The target is a phosphopantetheine-binding protein from Actinomycetes, or one domain of it: MTNTEAALTQAHTRVVGTLSEMIRRDVGALSADKRIVDDLGLDSTSILELLMKLEDEFGVEFDPDTFEPRHFETIGTLTEYVAGQAEEQD

The starting design is a 93-residue helical minibinder: SEEETLELFKKLEKILEKMKEKMGEENAKDVDNYINKVKKSGVITARIIFYIIVLFRLSLLIAAKKNPKFIKAKEELEKEVEEVLEELKELMK

Backbone model:
């Protein structure tokens, strides 16, 4: 497993763990292709809460320069964004 | 500075009122609630401005996804929110 694959796997595990806890769903139901709004039903306030919880989980502050709403499209796109931010800030 | 973040906050309040007019109070509810909490706290930081912007962009996206009649309003308000975001980015440099 490459360093990028390991980082994405670790980030995925932490993202779905945070989501599972927040919305009370099994981690097995939180695959990368799930759409955060359309499939999981999160509203804007819940997505902001998720962002804040992920900042705490990863020990980072997400950067206004890089953040876009498309990053919250699916669990996969969110995981890629968070992994990238965690690596840049370490 | 506190003056600069207050100016950005006031711009976001004006955009909120436009969102209420163009898309209805229900679609603006989440932004409205958060902005009111910030006003009551009296603490306005660059980080808080960023969170308001995030909430704005998500609320606009969701409103337009729920009802396509709001797509033009979403595009107009997104431009205004993006202008505030660019000012925030300059402030944080």
């Amino acid at each position: 497993m490459t360093n990028t694959e390991a980082a994405l796997t670790q980030a995925h595990t932490r993202v779905v763990g945070t989501l599972s806890e927040m919305i009370r769903r099994d981690v097995g139901a939180l695959s990368a292709d799930k759409r955060i709004v359309d499939d999981l039903g999160l509203d804007s306030t819940s997505i902001l809460e998720l962002l804040m919880k992920l900042e705490d989980e990863f020990g980072v502050e997400f950067d206004p320069d890089t953040f876009e709403p498309r990053h919250f499209e699916t669990i996969g796109t969110l995981t890629e964004y968070v992994a990238g931010q965690a690596e840049e800030q370490d | 500075s506190e003056e600069e973040t207050l100016e950005l906050f006031k711009k976001l309040e004006k955009i909120l009122e436009k969102m209420k007019e163009k898309m209805g109070e229900e679609n603006a509810k989440d932004v409205d609630n958060y902005i009111n909490k910030v006003k009551k706290s009296g603490v306005i930081t660059a980080r808080i401005i960023f969170y308001i912007i995030v909430l704005f962009r998500l609320s606009l996206l969701i409103a337009a996804k729920k009802n396509p009649k709001f797509i033009k309003a979403k595009e107009e308000l997104e431009k205004e929110v993006e202008e505030v975001l660019e000012e925030l980015k300059e402030l944080m440099k």

The site on the target has a hydrophobic center, including I47, L48, L51, P64, F67, P69 and F72. Target D38, D43, S44 and T45 form one polar edge, while E55, E61 and D65 add further negative charge. The binder lays helix 3 across this surface, supported by helices 2 and 4. All structures and outcomes here are computed rather than measured. Each variant changes binder residues in the current lead, initially the starting design.

V54F/I62G changes two residues of helix 3: V54 rests on target L48 and F67, and I62 on target V37, D43 and S44. The variant is predicted to bind worse. F54 additionally reaches target I47, L51 and F72, but G62 makes no lasting contact, and hydrogen bonds to target S44 disappear. The ring may shift the helix, or the missing isoleucine may cost more than the ring adds.

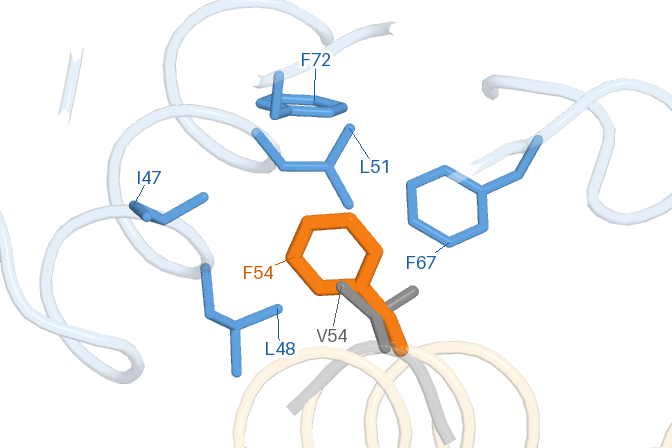
V54F is shown with the old side chain gray, the new one orange, and target I47, L48, L51, F67 and F72 blue. Only one of the repeated predictions is pictured each time, with dashes for its possible hydrogen bonds; a bond that most other predictions lack is treated as absent in the text.

In Y34R/F50I/Y51H/K89R, the original Y34 touches target L48, F50 covers target P64 and F67, and K89 pairs with target D65. Y51 lies against target L48, L51 and M52 and hydrogen-bonds to target E55. The calculation disfavors this variant. I50 loses target F67, H51 loses target L51 and E55, R34 only grazes the target, and R89 forms no salt bridge. Thinner coverage of the hydrophobic center probably contributes.

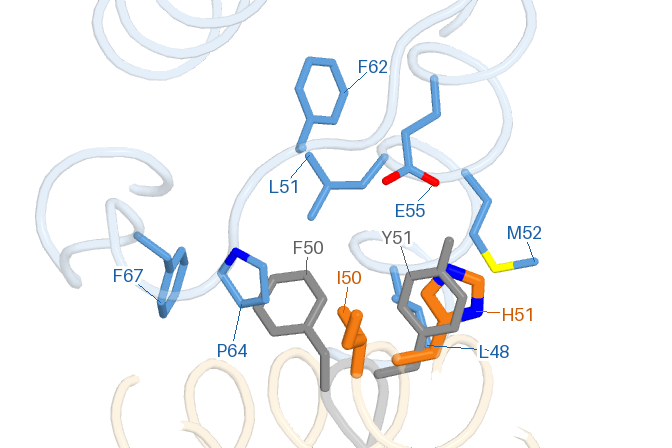
Y51H and F50I appear with target L48, L51, M52, E55, P64 and F67.

Y34M/F50I/V54M/K89I replaces side chains that contact target L48, P64, F67 and D65. Predicted binding is far worse. M54 spreads onto target L51 and P64, but I50 again misses target F67, and I89 cannot pair with target D65. Flexible methionines may be poor compensation for lost rings and charge.

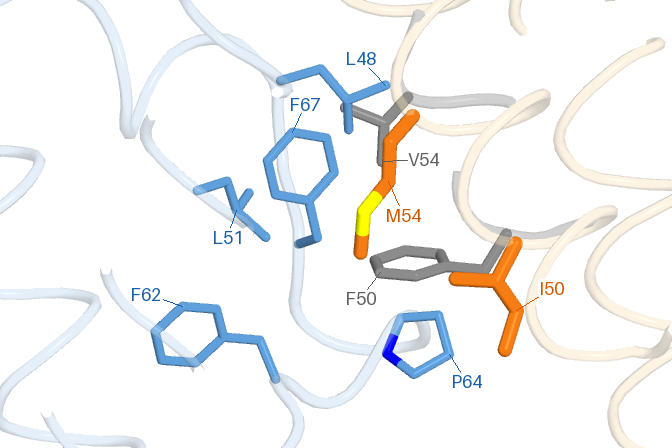
V54M and F50I are drawn beside target L48, L51, P64 and F67.

D30G/Y51A/R57M/I62M alters D30, which hydrogen-bonds to target S44 and T45, and R57, which leans on target P69, along with the central Y51 and the peripheral I62. It is strongly disfavored by the calculation, and no reliable binding pose emerges. Glycine and alanine cannot make the old side-chain hydrogen bonds, which may be part of the reason.

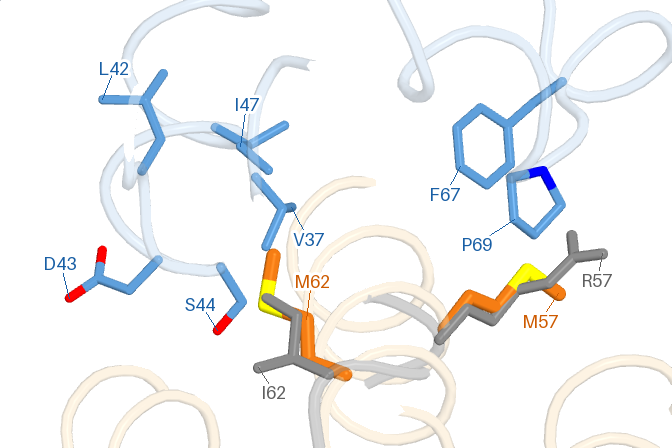
I62M and R57M are shown near target V37, D43, S44 and P69.

In R57K/L58K/L85A/K89Q, R57 and K89 start on target P69 and D65, L58 sits on target S44 and I47, and L85 brushes target P64. The variant is predicted to bind much worse, and its placement is uncertain. One plausible cost is burying the charge of K58 beside target I47.

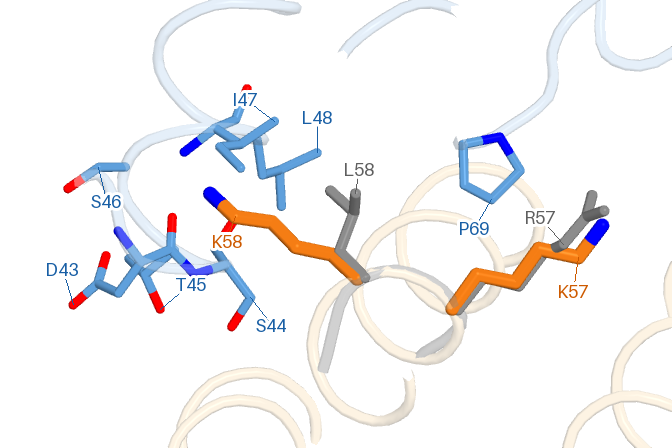
L58K and R57K are overlaid on the lead's pose, with target S44, I47 and P69.

R47N/S59H changes two polar contacts. R47 forms salt bridges with target E55 and E61 and a hydrogen bond to the backbone of target F62, while S59 bonds to target S44. The calculation heavily disfavors the pair and gives no dependable complex. Asparagine lacks arginine's reach and charge, and histidine may crowd the space that serine fits.

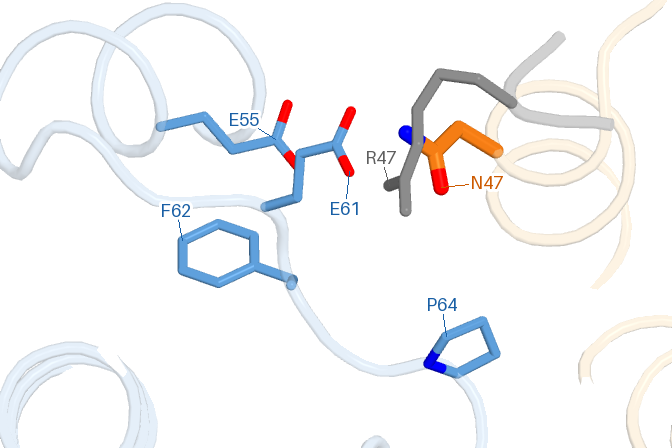
R47N appears with target E55, E61, F62 and P64.

F50Y/Y51H/S59V/I62Q changes both rings over the hydrophobic center and two residues touching target S44. Binding is predicted to be worse. H51 keeps the bond to target E55 but loses target L51, Y50 loses target F67, and Q62 retains only target V37. V59 has no hydroxyl to offer target S44. Several small losses probably add up.

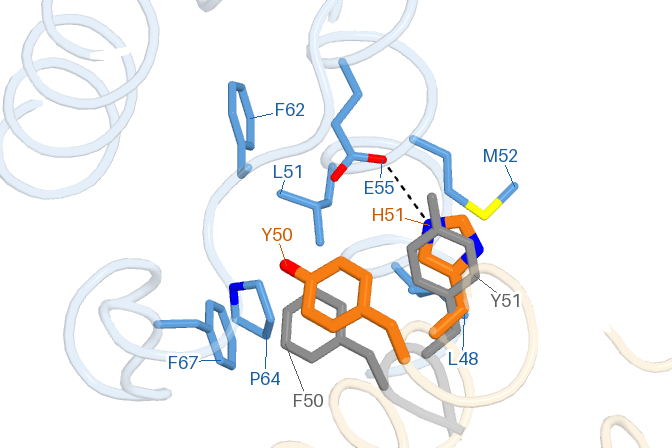
Y51H and F50Y are drawn with target L48, L51, M52, E55, P64 and F67.

R47Y/M92L replaces the arginine bridging target E55 and E61 and a helix 4 methionine resting on target P64. This variant is strongly disfavored by the calculation, which cannot place it with confidence. Tyrosine cannot form salt bridges, so the result again suggests that this acidic patch prefers a cation, though M92L may contribute.

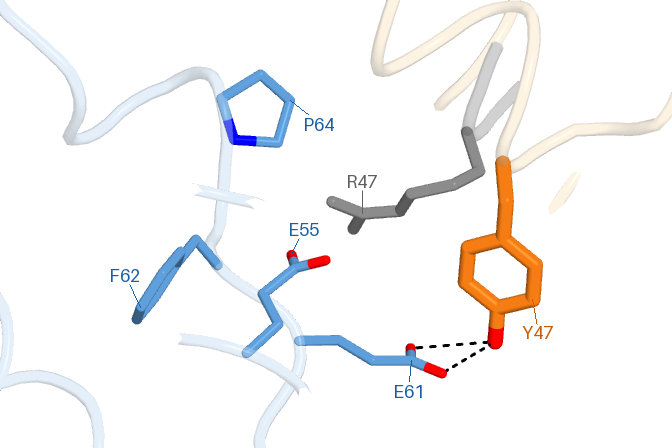
R47Y is shown beside target E55, E61, F62 and P64.

L58F/L85H changes the leucine on target S44 and I47 and the one skimming target P64. The variant is predicted to bind far better and becomes the current lead. F58 keeps the old contacts and extends to target F67, P69 and F72, apparently filling a hydrophobic pocket more completely. H85 hydrogen-bonds to the backbone of target P64, and binder V54 gains target L51. Either change could contribute, and both are carried forward.

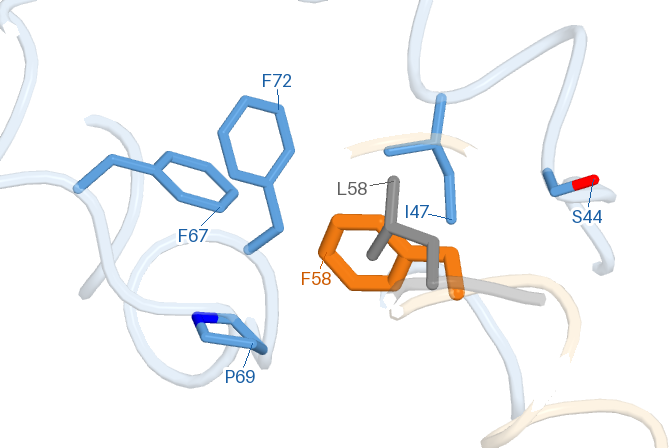
L58F appears among target S44, I47, F67, P69 and F72.

F50Y/V54P/L55Y/F58S changes the face of helix 3, where F50, V54 and F58 surround target F67, and L55 touches target S44 and L48. Predicted binding is much worse, with no trustworthy pose. Proline probably distorts the helix, and serine is likely too small for the pocket.

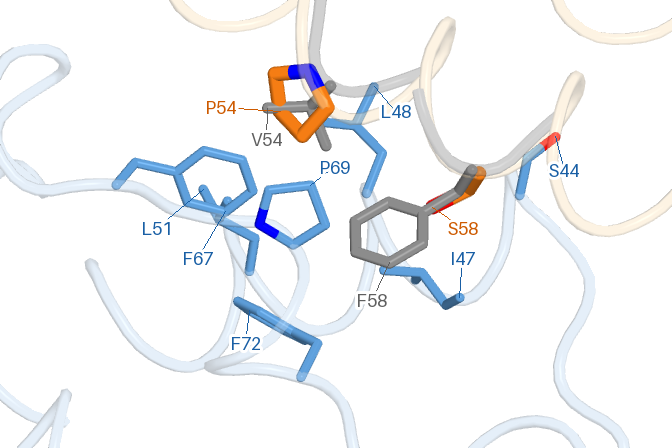
F58S and V54P are superimposed on the lead's pose, with target I47, L48, L51, F67, P69 and F72.

F58L/N67D returns the pocket phenylalanine to leucine and alters a loop residue with no stable target contact. The calculation disfavors it by a wide margin. L58 touches target S44, I47 and F72 but loses target F67 and P69. Because binder H85 is still present, the ring at 58 appears important in its own right, although an indirect effect of N67D cannot be excluded.

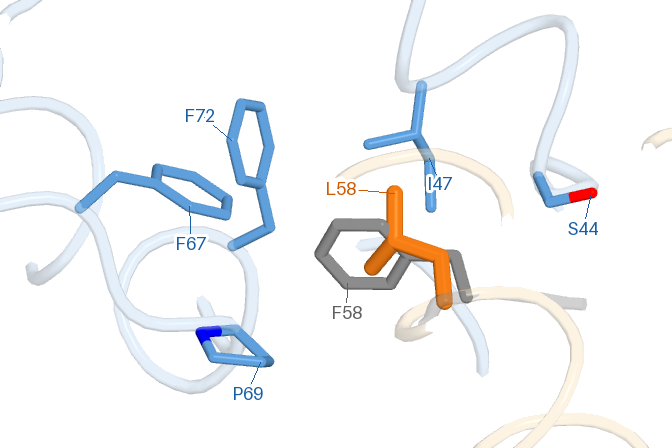
F58L is drawn with target S44, I47, F67, P69 and F72.

In D30L/R47F/L55M/K89A, the old D30 bonds to target S44 and T45, R47 pairs with target E55 and E61, L55 touches target S44 and L48, and K89 lies on target D65. The variant is predicted to bind far worse and has no well-defined position. Nonpolar replacements presumably leave the site's polar edges without partners.

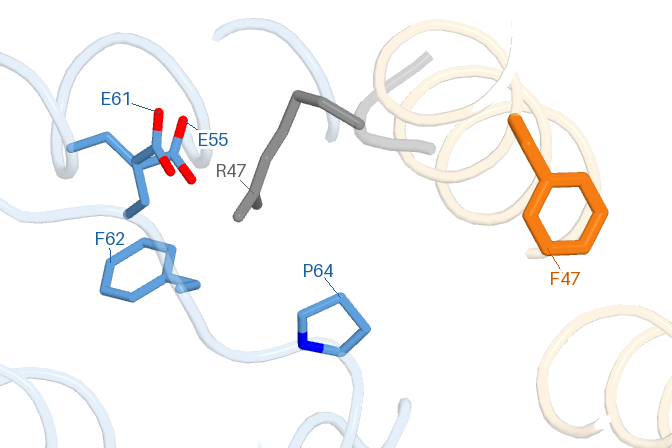
R47F is overlaid on the lead's pose beside target E55, E61, F62 and P64.

F50I/F58R replaces the two phenylalanines that contact target F67. It is sharply disfavored by the calculation, and the arrangement of the complex is uncertain. Like lysine earlier, arginine at 58 would bring charge into a hydrophobic pocket, and I50 has already fallen short of target F67 in other variants.

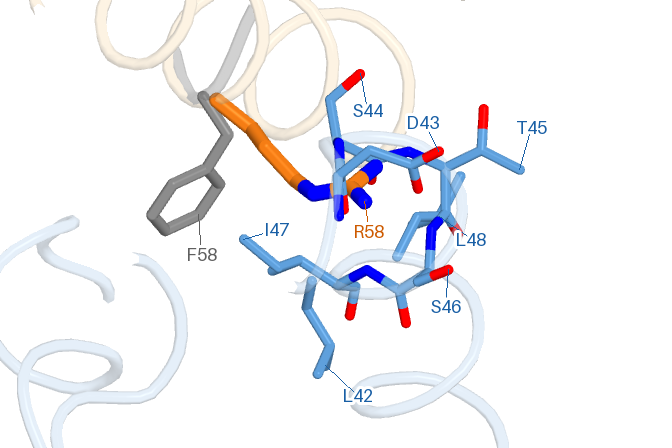
F58R is placed on the lead's pose near target D43, S44, I47 and L48.

R57I/F58H changes the arginine on target P69 and the neighboring ring in the pocket. Predicted binding is about the same, so the current lead stays. I57 still touches target P69, while H58 keeps target S44, I47 and F72 but loses target F67 and P69. Leucine has the same partners in F58L/N67D, so those contacts alone do not explain the difference. A flat ring may fit better, or I57 may compensate.

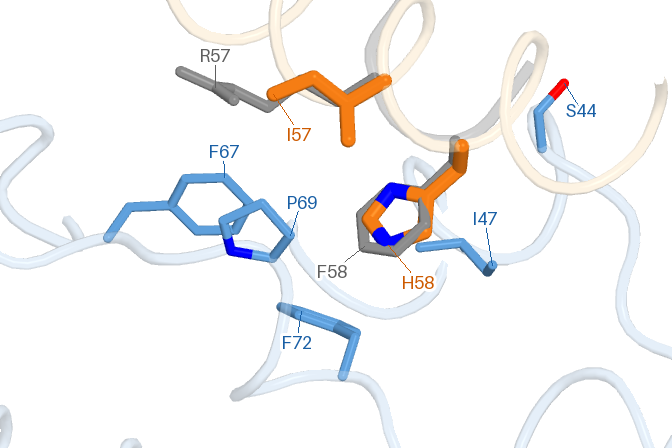
F58H and R57I appear with target S44, I47, F67, P69 and F72.

In D30Q/L61I/E75N/K93R, the old D30 bonds to target S44 and T45 while lying close to the like charge of target D43. The other three residues have no persistent target contact. The variant is favored by the calculation and becomes the current lead. Q30 hydrogen-bonds to target D43, S44 and T45, including the backbone of the latter two. I61 reaches target P69, R93 grazes target D65, and N75 stays out of contact. Relief of charge repulsion and extra packing are likely reasons, but no change is tested alone.

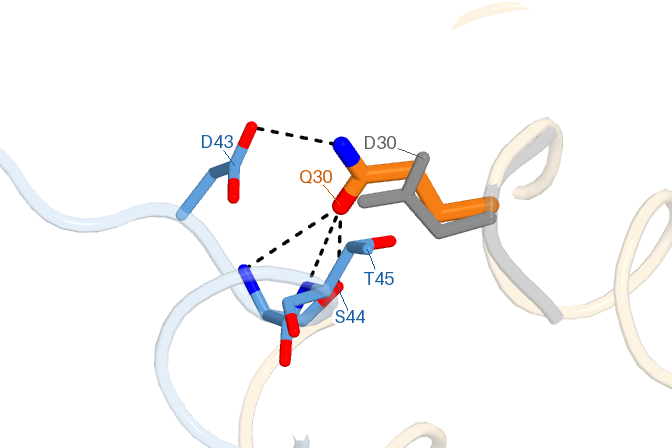
D30Q is shown with target D43, S44 and T45.

R47Y/F50V replaces the arginine paired with target E55 and E61 and the ring on target P64 and F67. It is predicted to bind much worse. The binder adopts a different pose, with Y47 on target P69 and E73 and V50 on target V37. This suggests that the original pair helps set the position of helix 3.

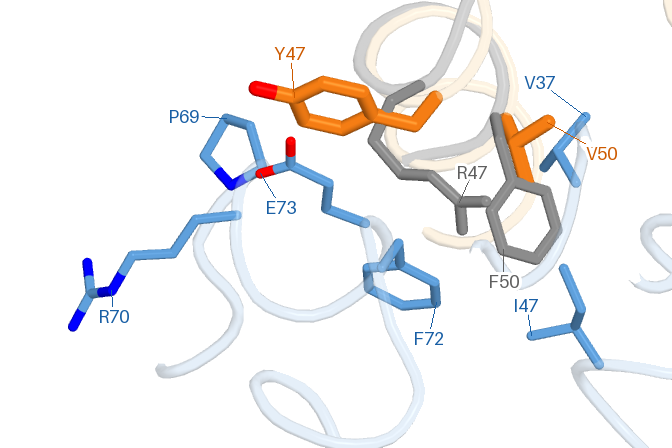
R47Y and F50V are shown near target V37, P69 and E73, with the old binder laid onto the new pose.

The best design overall carries D30Q/L58F/L61I/E75N/L85H/K93R and is predicted to bind far better than the start, with a confidently modelled interface: SEEETLELFKKLEKILEKMKEKMGEENAKQVDNYINKVKKSGVITARIIFYIIVLFRFSLIIAAKKNPKFIKAKNELEKEVEEVHEELKELMR

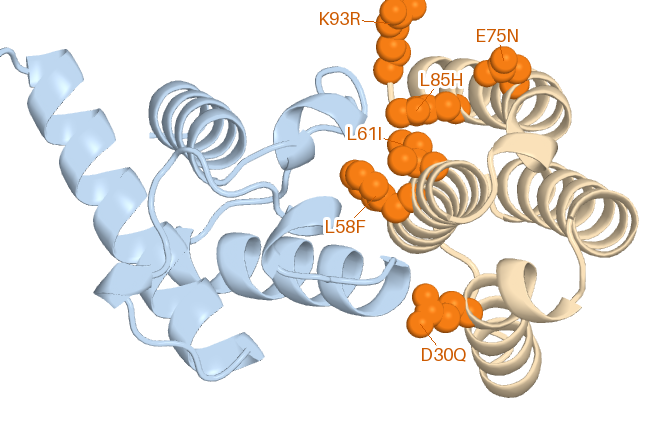
The whole final complex shows the target in pale blue, the binder in pale orange, and side chains that differ from the start as orange spheres.

Against this target, the predictions favor a helix that covers the hydrophobic center with binder F50, Y51, V54 and L55 and sets a ring at position 58 among target I47, F67, P69 and F72. Phenylalanine is the best-supported choice there, with histidine tolerated alongside R57I. Binder I61 and I62 extend the packing to target P69 and V37.

At the edges, the predictions favor matched polar partners: binder R47 for target E55 and E61, binder K65 and K89 for target D38 and D65, and a small serine at 59 for target S44. The favored designs also place neutral hydrogen-bonding side chains at 30, beside target D43, and at 85, by the backbone of target P64. Because the changes come in groups, the warnings are inferences: avoid a charged or small residue at 58, proline within helix 3, smaller side chains at 50 and 51, and loss of the positive charge at 47.